An arginine on one of the target's helices stands out in a site otherwise rich in aromatic and aliphatic side chains, offering both a positive charge and a long nonpolar stem. The target was a Fido domain-containing protein from Nitrosopumilales, and the starting design was a helical minibinder of 68 residues. All structures and binding effects described here were computed, and none is an experimental measurement.

Target sequence: MIMSFFDGVLTPMDIIVVNRQFCEQLDEPYGLDDPEKLQEIVNEINSYNHLDDKEKAIQKACCLMAGLVFDQPFKNGNKRTSVAISLLLMRIHNYDIKGYKQEEKQKIFYELLENTMMKMEGDKTIRTDIEKFLRENITTI

Starting binder: MTKEERKEALEEASEILEKGEETGNYSKFMRKARRMLKEKGLPPADFAVFFFLYEDGDDESRDKFINQ

Structure prediction before any mutation:
């Protein structure tokens, strides 16, 4: 489990344990309402392992953010879980969001995720808005 | 990793990251903190949560997590 994560190979359990931690911090109950969706997200993330590092960082993060924030397979903590794991995955591939510690950048980023959560089923901008943000803000570390 | 070892490692990581902020070289110090925590055997879930709480969370949440 620990080795798979740092090799860029994800499992549903990797995401579940992070979500459980955030549920505890939010004082909210843990629940995985859609385990099949979570598995689909994980399978898609792992399907990107043949890409170069920059594309891996972008596509894995985009997939995870869109999947957790829009499809919400967990009862609670989907947004926090998506951010924490997406940033770690990008950083494993030596990329980051430029200026992420800056308060203004985080505000723009979280507004993007909030808007994604409110989109209608089938809206292609669920993925493309996240991807555009990442491409405009990605930097090497 | 014992509870005491985990707490000490996360406190050390926080000090490293604070130095990165103070010197204007956050990326360098993030890599250093990440390497140190990996060498000490911190589970990936704790990595993800710790960096999130350091960067996005409040002090109370971070302190609670460090002392788990």
């Amino acid at each position: 489990m620990i080795m798979s994560f740092f090799d860029g190979v994800l499992t549903p359990m990797d995401i579940i344990v992070v979500n459980r931690q955030f549920c505890e911090q939010l004082d909210e109950p843990y629940g995985l309402d859609d385990p099949e969706k979570l598995q689909e997200i994980v399978n898609e993330i792992n399907s990107y392992n043949h890409l170069d590092d920059k594309e891996k960082a972008i596509q894995k993060a985009c997939c995870l953010m869109a999947g957790l924030v829009f499809d919400q397979p967990f009862k609670n903590g989907n947004k926090r879980t998506s951010v924490a794991i997406s940033l770690l995955l990008m950083r494993i591939h030596n990329y980051d969001i430029k200026g992420y510690k800056q308060e203004e950048k985080q505000k723009i980023f979280y507004e993007l995720l909030e808007n994604t959560m409110m989109k209608m089923e089938g809206d292609k901008t669920i993925r493309t808005d996240i991807e555009k943000f990442l491409r405009e803000n990605i930097t090497t570390i | 990793m014992t509870k005491e070892e985990r707490k000490e490692a996360l406190e050390e990581a926080s000090e490293i990251l604070e130095k990165g902020e103070e010197t204007g070289n956050y990326s360098k110090f993030m890599r250093k903190a990440r390497r140190m925590l990996k060498e000490k055997g911190l589970p990936p879930a704790d990595f993800a949560v710790f960096f999130f709480l350091y960067e996005d969370g409040d002090d109370e949440s971070r302190d609670k997590f460090i002392n788990q």

That arginine, target R91, was contacted by the binder's second and third helices. Each mutant was made from the running best and compared with it, and all mutated positions belong to the binder.

## Mutant 1: positions 31 and 55

The mutations were R to L at position 31, which lay against target I141, and E to Y at position 55. Binder E55 formed a salt bridge with target R91, touched Y100 and K101, and made a backbone hydrogen bond to Q106. Predicted binding was greatly reduced, and no reliable bound structure emerged. Losing the salt bridge was a plausible cause, although the mutations were not separated.

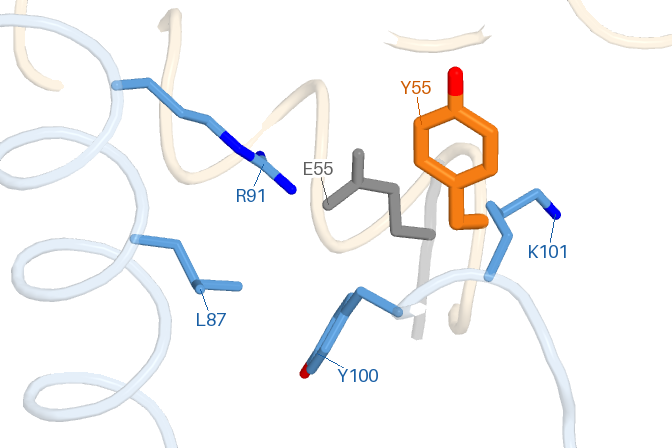
E to Y at position 55 is overlaid on the earlier pose near target R91, Y100 and K101, with the old side chain gray, the new one orange and target residues blue. The close-ups each come from a single predicted structure, whose polar contacts are dashed; the text goes by what most predictions agree on, which may be fewer bonds.

## Mutant 2: positions 30 and 34

In the second helix, M to Y at position 30 was paired with R to D at position 34. The methionine had rested on target R91, and the arginine had hydrogen-bonded to its backbone. The result was a predicted loss, with the binder's placement uncertain. Aspartate cannot donate that hydrogen bond, but the bulky tyrosine may also have contributed.

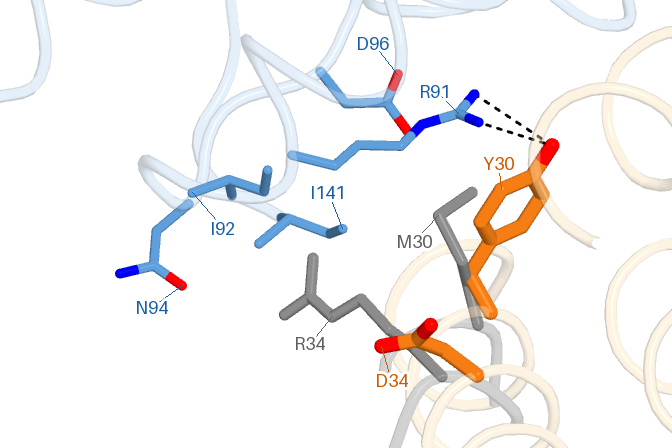
M to Y at position 30 and R to D at position 34 are shown with target R91, N94 and I141.

## Mutant 3: position 49

V to S at position 49 replaced a third-helix residue nestled against target Q21 and F22. This mutation was predicted to destabilize the complex severely, and no dependable pose was found. The small, polar serine probably could not supply the nonpolar surface that valine presented to the target's ring.

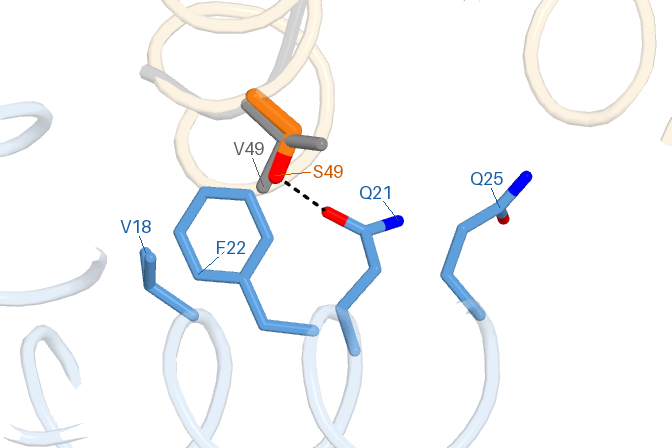
V to S at position 49 is shown with target V18, Q21 and F22.

## Mutant 4: positions 44 and 52

This third-helix mutant combined P to A at position 44, which touched target I2, F5 and F6, with F to H at position 52, which touched F22, R80, V83 and A84. Predicted binding was essentially unchanged, and the starting design was retained. The alanine kept target F5 and F6, and the histidine kept all but R80, perhaps because it is also a flat ring. Binder D56 lost its hydrogen bonds to target Y100 and Y110 without an evident net cost.

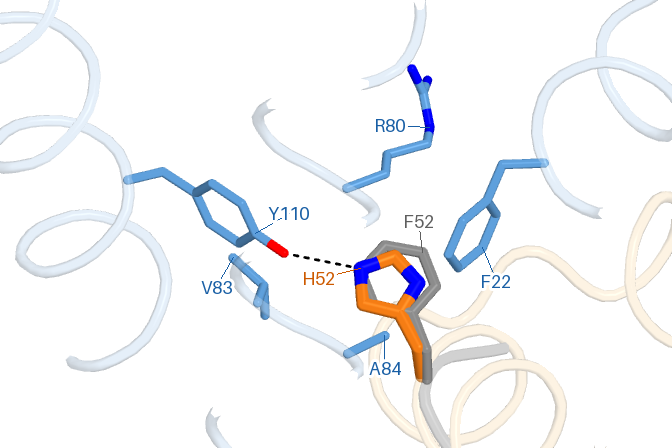
F to H at position 52 is shown with target F22, R80, V83 and A84.

## Mutant 5: positions 54 and 65

Y to F at position 54 accompanied F to A at position 65. The tyrosine had only grazed target K101, and the phenylalanine had grazed Q21 and Q25. A large predicted loss followed, without a trustworthy pose. Such light contacts did not explain it, though either residue may have supported the binder's own fold.

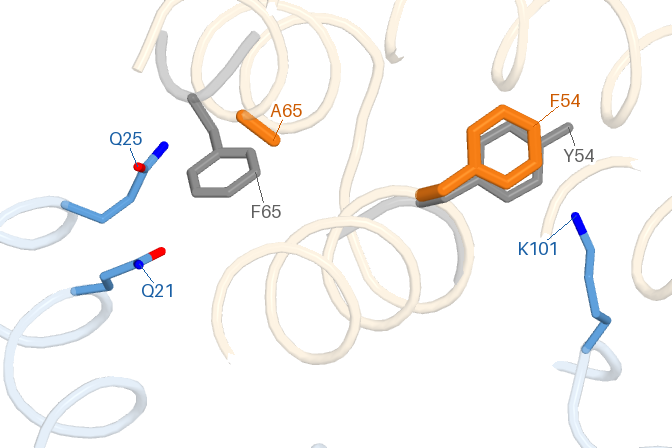
F to A at position 65 and Y to F at position 54 are shown with target Q21, Q25 and K101.

## Mutant 6: positions 34 and 49

R to E at position 34 altered the residue bonded to the backbone of target R91, and V to I at position 49 altered the one against target Q21 and F22. Together they reduced predicted binding. The glutamate instead hydrogen-bonded to target S4 and touched F6, while the isoleucine added V18. Binder S27, P44 and A48 lost contact with target I141, F5 and A84, respectively, suggesting a less favorable seating that could have come from either mutation.

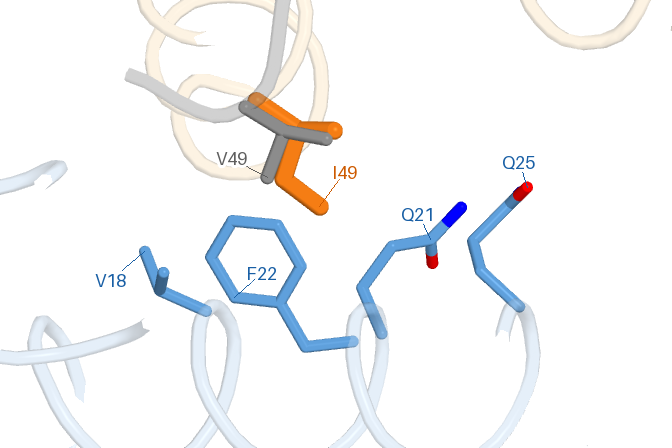
V to I at position 49 is shown with target V18, Q21, F22 and Q25.

## Mutant 7: position 42

L to Y at position 42 affected a loop residue in marginal contact with target I2. Predicted binding fell sharply, and the binder could not be placed reliably. The interface offered no clear explanation; the larger ring may have disturbed the turn into the third helix.

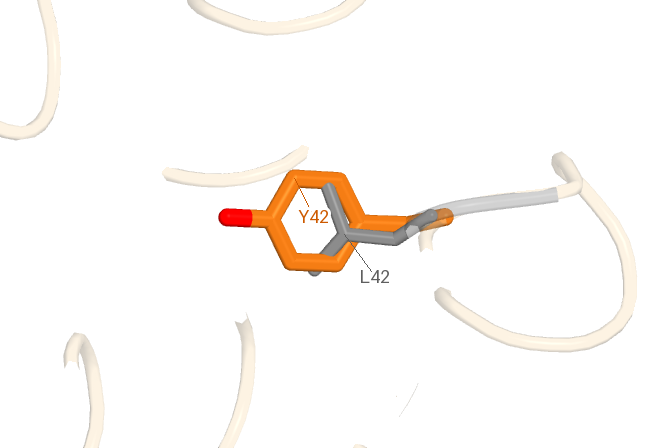
L to Y at position 42 is overlaid on the earlier pose, with no target residue near enough to be drawn.

## Mutant 8: position 38

K to M at position 38 changed a second-helix residue lying against target F6. The mutation was predicted to stabilize the complex, and this mutant became the running best. The methionine kept the contact, and its uncharged, flexible chain probably suited the aromatic ring better. Elsewhere, binder A45 reached target V18, and binder K64 formed a salt bridge with target D27.

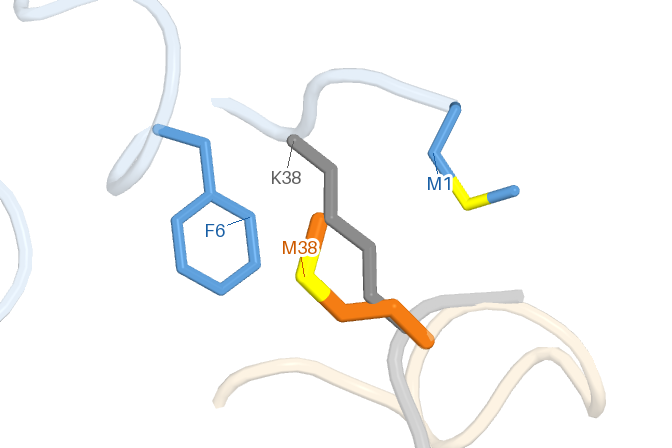
K to M at position 38 is shown with target M1 and F6.

## Mutant 9: position 48

A to K at position 48 replaced a methyl group that sat against target A84. The predicted loss was large, and no credible pose remained. A long, charged side chain probably had neither room nor a polar partner in this nonpolar patch.

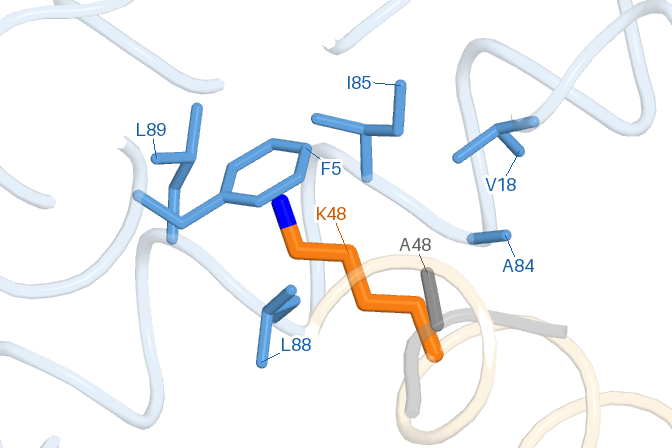
A to K at position 48 is overlaid on the earlier pose near target V18, A84 and L88.

## Mutant 10: position 56

D to V at position 56 acted on a residue that hydrogen-bonded to target Y100, Q106 and Y110 and leaned on both tyrosines. Predicted binding was much reduced, with the pose left unresolved. Valine's side chain cannot accept hydrogen bonds, but mutant 4 had tolerated losing those to the tyrosines. Placing a branched, nonpolar group among polar ones may therefore have mattered as well.

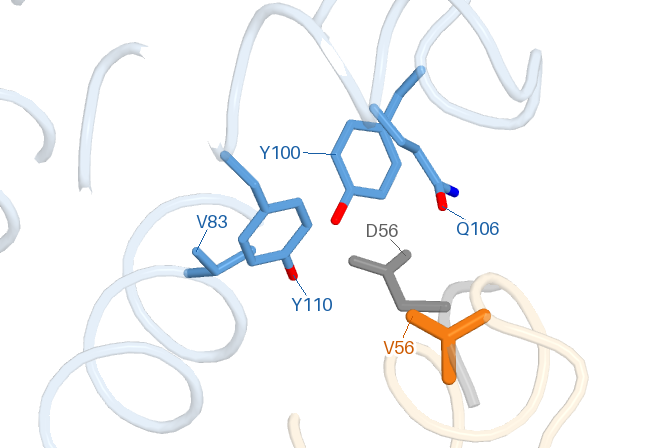
D to V at position 56 is shown with target Y100, Q106 and Y110.

## Mutant 11: position 49

V to E at position 49 introduced a charge where valine met target Q21 and F22. The complex was predicted to be strongly destabilized, and no convincing arrangement was obtained. As with serine, a polar group seemed a poor substitute beside the target's phenylalanine.

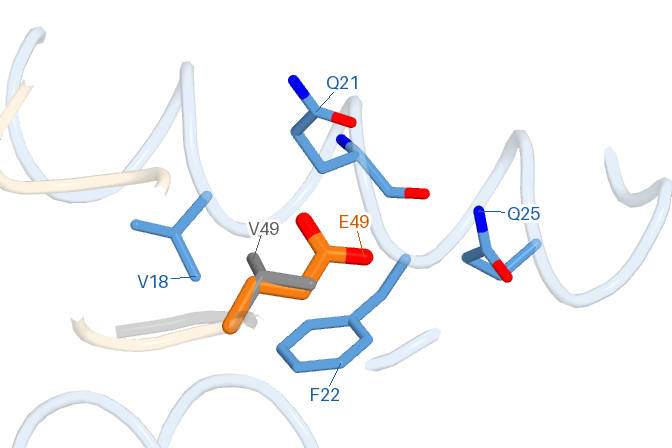
V to E at position 49 is overlaid on the earlier pose near target V18, Q21 and F22.

## Mutant 12: positions 38 and 55

M to L at position 38, beside target F6, was combined with E to H at position 55, which bridged to target R91 and contacted K101 and Q106. The pair gave a large predicted loss and no reliable pose. Histidine, like tyrosine earlier, lacked the negative charge that complements the arginine, although an effect of the branched leucine could not be excluded.

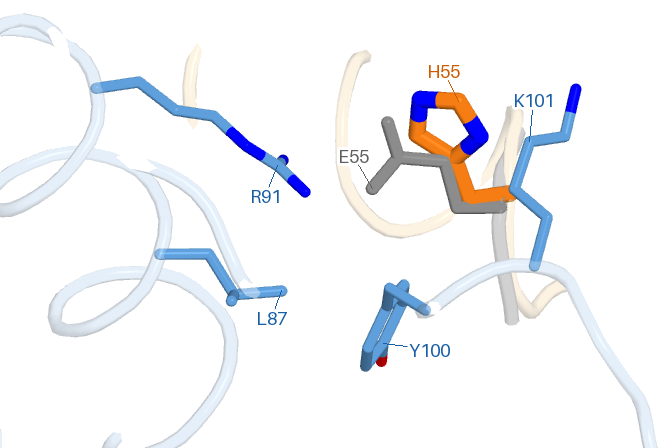
E to H at position 55 is shown with target L87, R91, Y100 and K101.

## Mutant 13: positions 21 and 26

The mutations were E to M at position 21, in the first helix, and Y to F at position 26, in the second. Both original residues touched target K101, the glutamate through a salt bridge. Predicted binding dropped steeply. The binder shifted, bringing both new residues against target R91 and I141, while binder R34 lost its hydrogen bond and M38 left target F6. The polar groups near target K101 may have helped hold the original alignment.

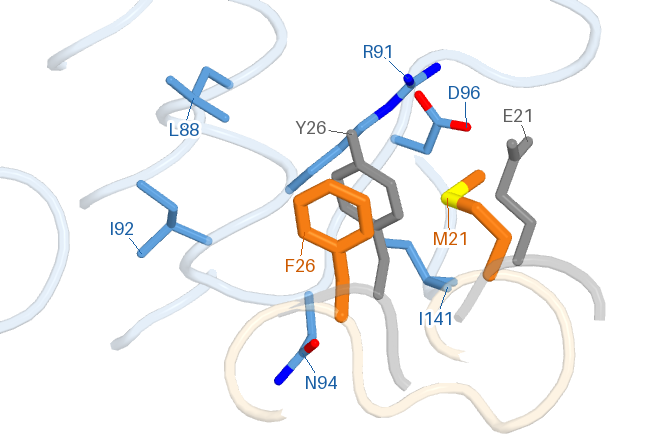
Y to F at position 26 and E to M at position 21 are shown near target R91, N94 and I141, with the old binder laid onto the new pose.

## Mutant 14: positions 44 and 49

P to M at position 44, which touched target F5, came with V to N at position 49, against target Q21 and F22. Predicted binding was reduced. The methionine added target D14, V18 and L88, and the asparagine kept valine's neighbors while hydrogen-bonding to Q21. However, binder K64 and Q68 lost hydrogen bonds to the same target helix. Polarity at position 49 may again have been costly, but it was not tested apart from the methionine.

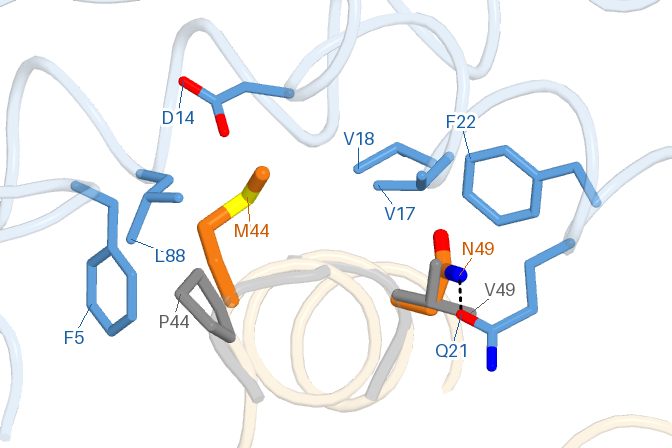
P to M at position 44 and V to N at position 49 are shown with target F5, V18, Q21 and F22.

## Mutant 15: positions 30 and 35

M to E at position 30 was paired with R to L at position 35. The methionine had touched target R91 and I141, whereas the arginine had no consistent target partner. This produced a large predicted gain and a new running best.

The glutamate stayed against target R91, and the leucine brushed I2. Binder S27 gained a hydrogen bond to target D96 and binder R34 settled against R91, although M38 left F6. Both mutations made the binder more negative, which may have suited the target's arginine, but no new salt bridge appeared and neither could be credited alone.

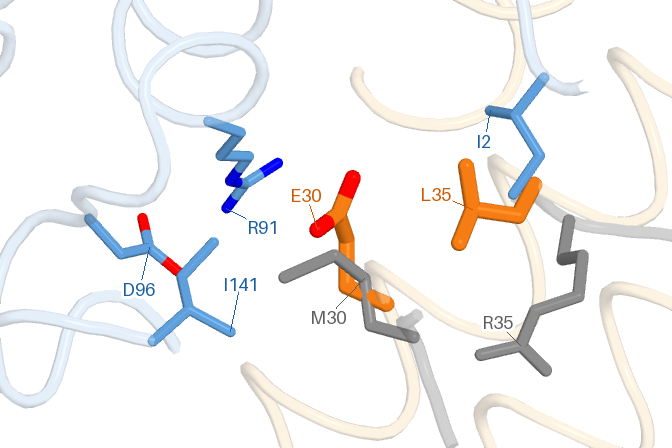
M to E at position 30 and R to L at position 35 are shown with target I2, R91, D96 and I141.

## Mutant 16: positions 27 and 55

S to W at position 27 replaced a residue hydrogen-bonded to target D96 and touching I141. E to Q at position 55 neutralized the salt-bridge partner of target R91. Predicted binding was greatly reduced. The tryptophan kept only I141, the glutamine made an ordinary hydrogen bond to R91, and binder R34 lost its bond to that residue's backbone. Both the added bulk and the missing charge were plausible causes.

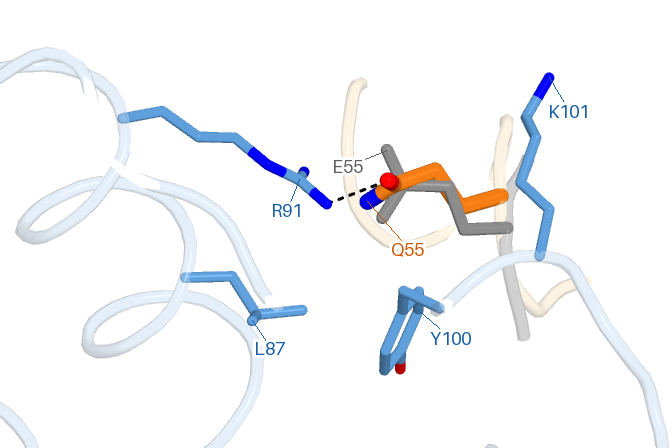
E to Q at position 55 is shown with target L87, R91, Y100 and K101.

## Mutant 17: positions 44 and 53

In the third helix, P to L at position 44 was combined with L to F at position 53. The proline had contacted target F5, and the old leucine had only skimmed Q25. Predicted binding was improved, and both mutations were kept. The new leucine touched target F5 and D14, the phenylalanine lay against F22 and Q25, and binder M38 and F47 met target F6. Fuller coverage of the target's aromatic residues probably helped, though the separate contributions were unknown.

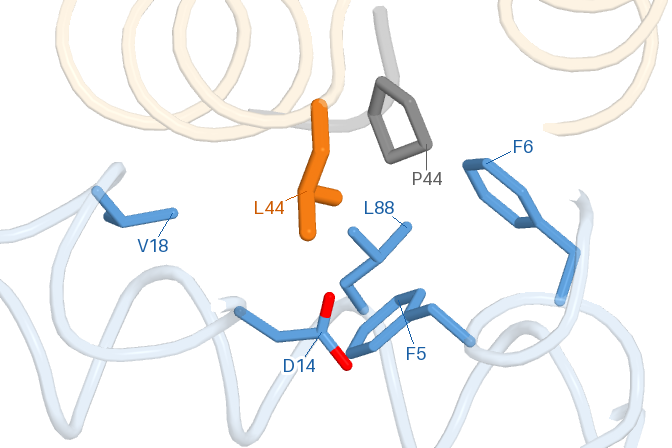
P to L at position 44 is shown with target F5, F6, D14 and V18.

## The final design and the target's preferences

Mutant 17 was the best design overall, with a confidently modelled interface and a large predicted gain over the start. It carried E at position 30, L at 35, M at 38, L at 44 and F at 53.

Final binder: MTKEERKEALEEASEILEKGEETGNYSKFERKARLMLMEKGLPLADFAVFFFFYEDGDDESRDKFINQ

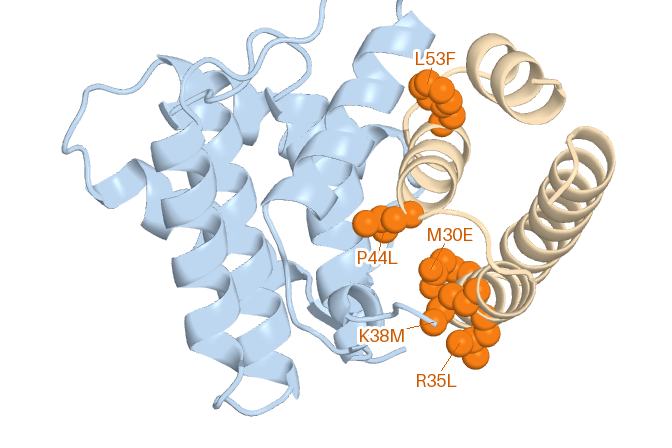
The final complex is shown with the target pale blue, the binder pale orange and the side chains that differ from the start as orange spheres.

The predictions favored a largely nonpolar third helix, with small A48 and V49 at its center and a ring at position 52 facing target F22, V83 and A84. Methionine at position 38 suited target F6, and L44 and F53, as a pair, extended the nonpolar face.

Around this center, they favored acidic binder residues: E55 toward target R91, D56 toward Y100 and Y110, E21 toward K101, and E30 beside R91, introduced together with L35. Binder S27 and R34 supplied hydrogen bonds to target D96 and the R91 backbone. Apart from position 56, these preferences rested on paired mutations and were less certain.

The predictions argued most directly against lysine at position 48, serine or glutamate at 49, and valine at 56. Every mutant that removed the charge at position 55 also fared much worse. Light contact with the target did not make a residue safe to replace, as position 42 and the pair at 54 and 65 showed.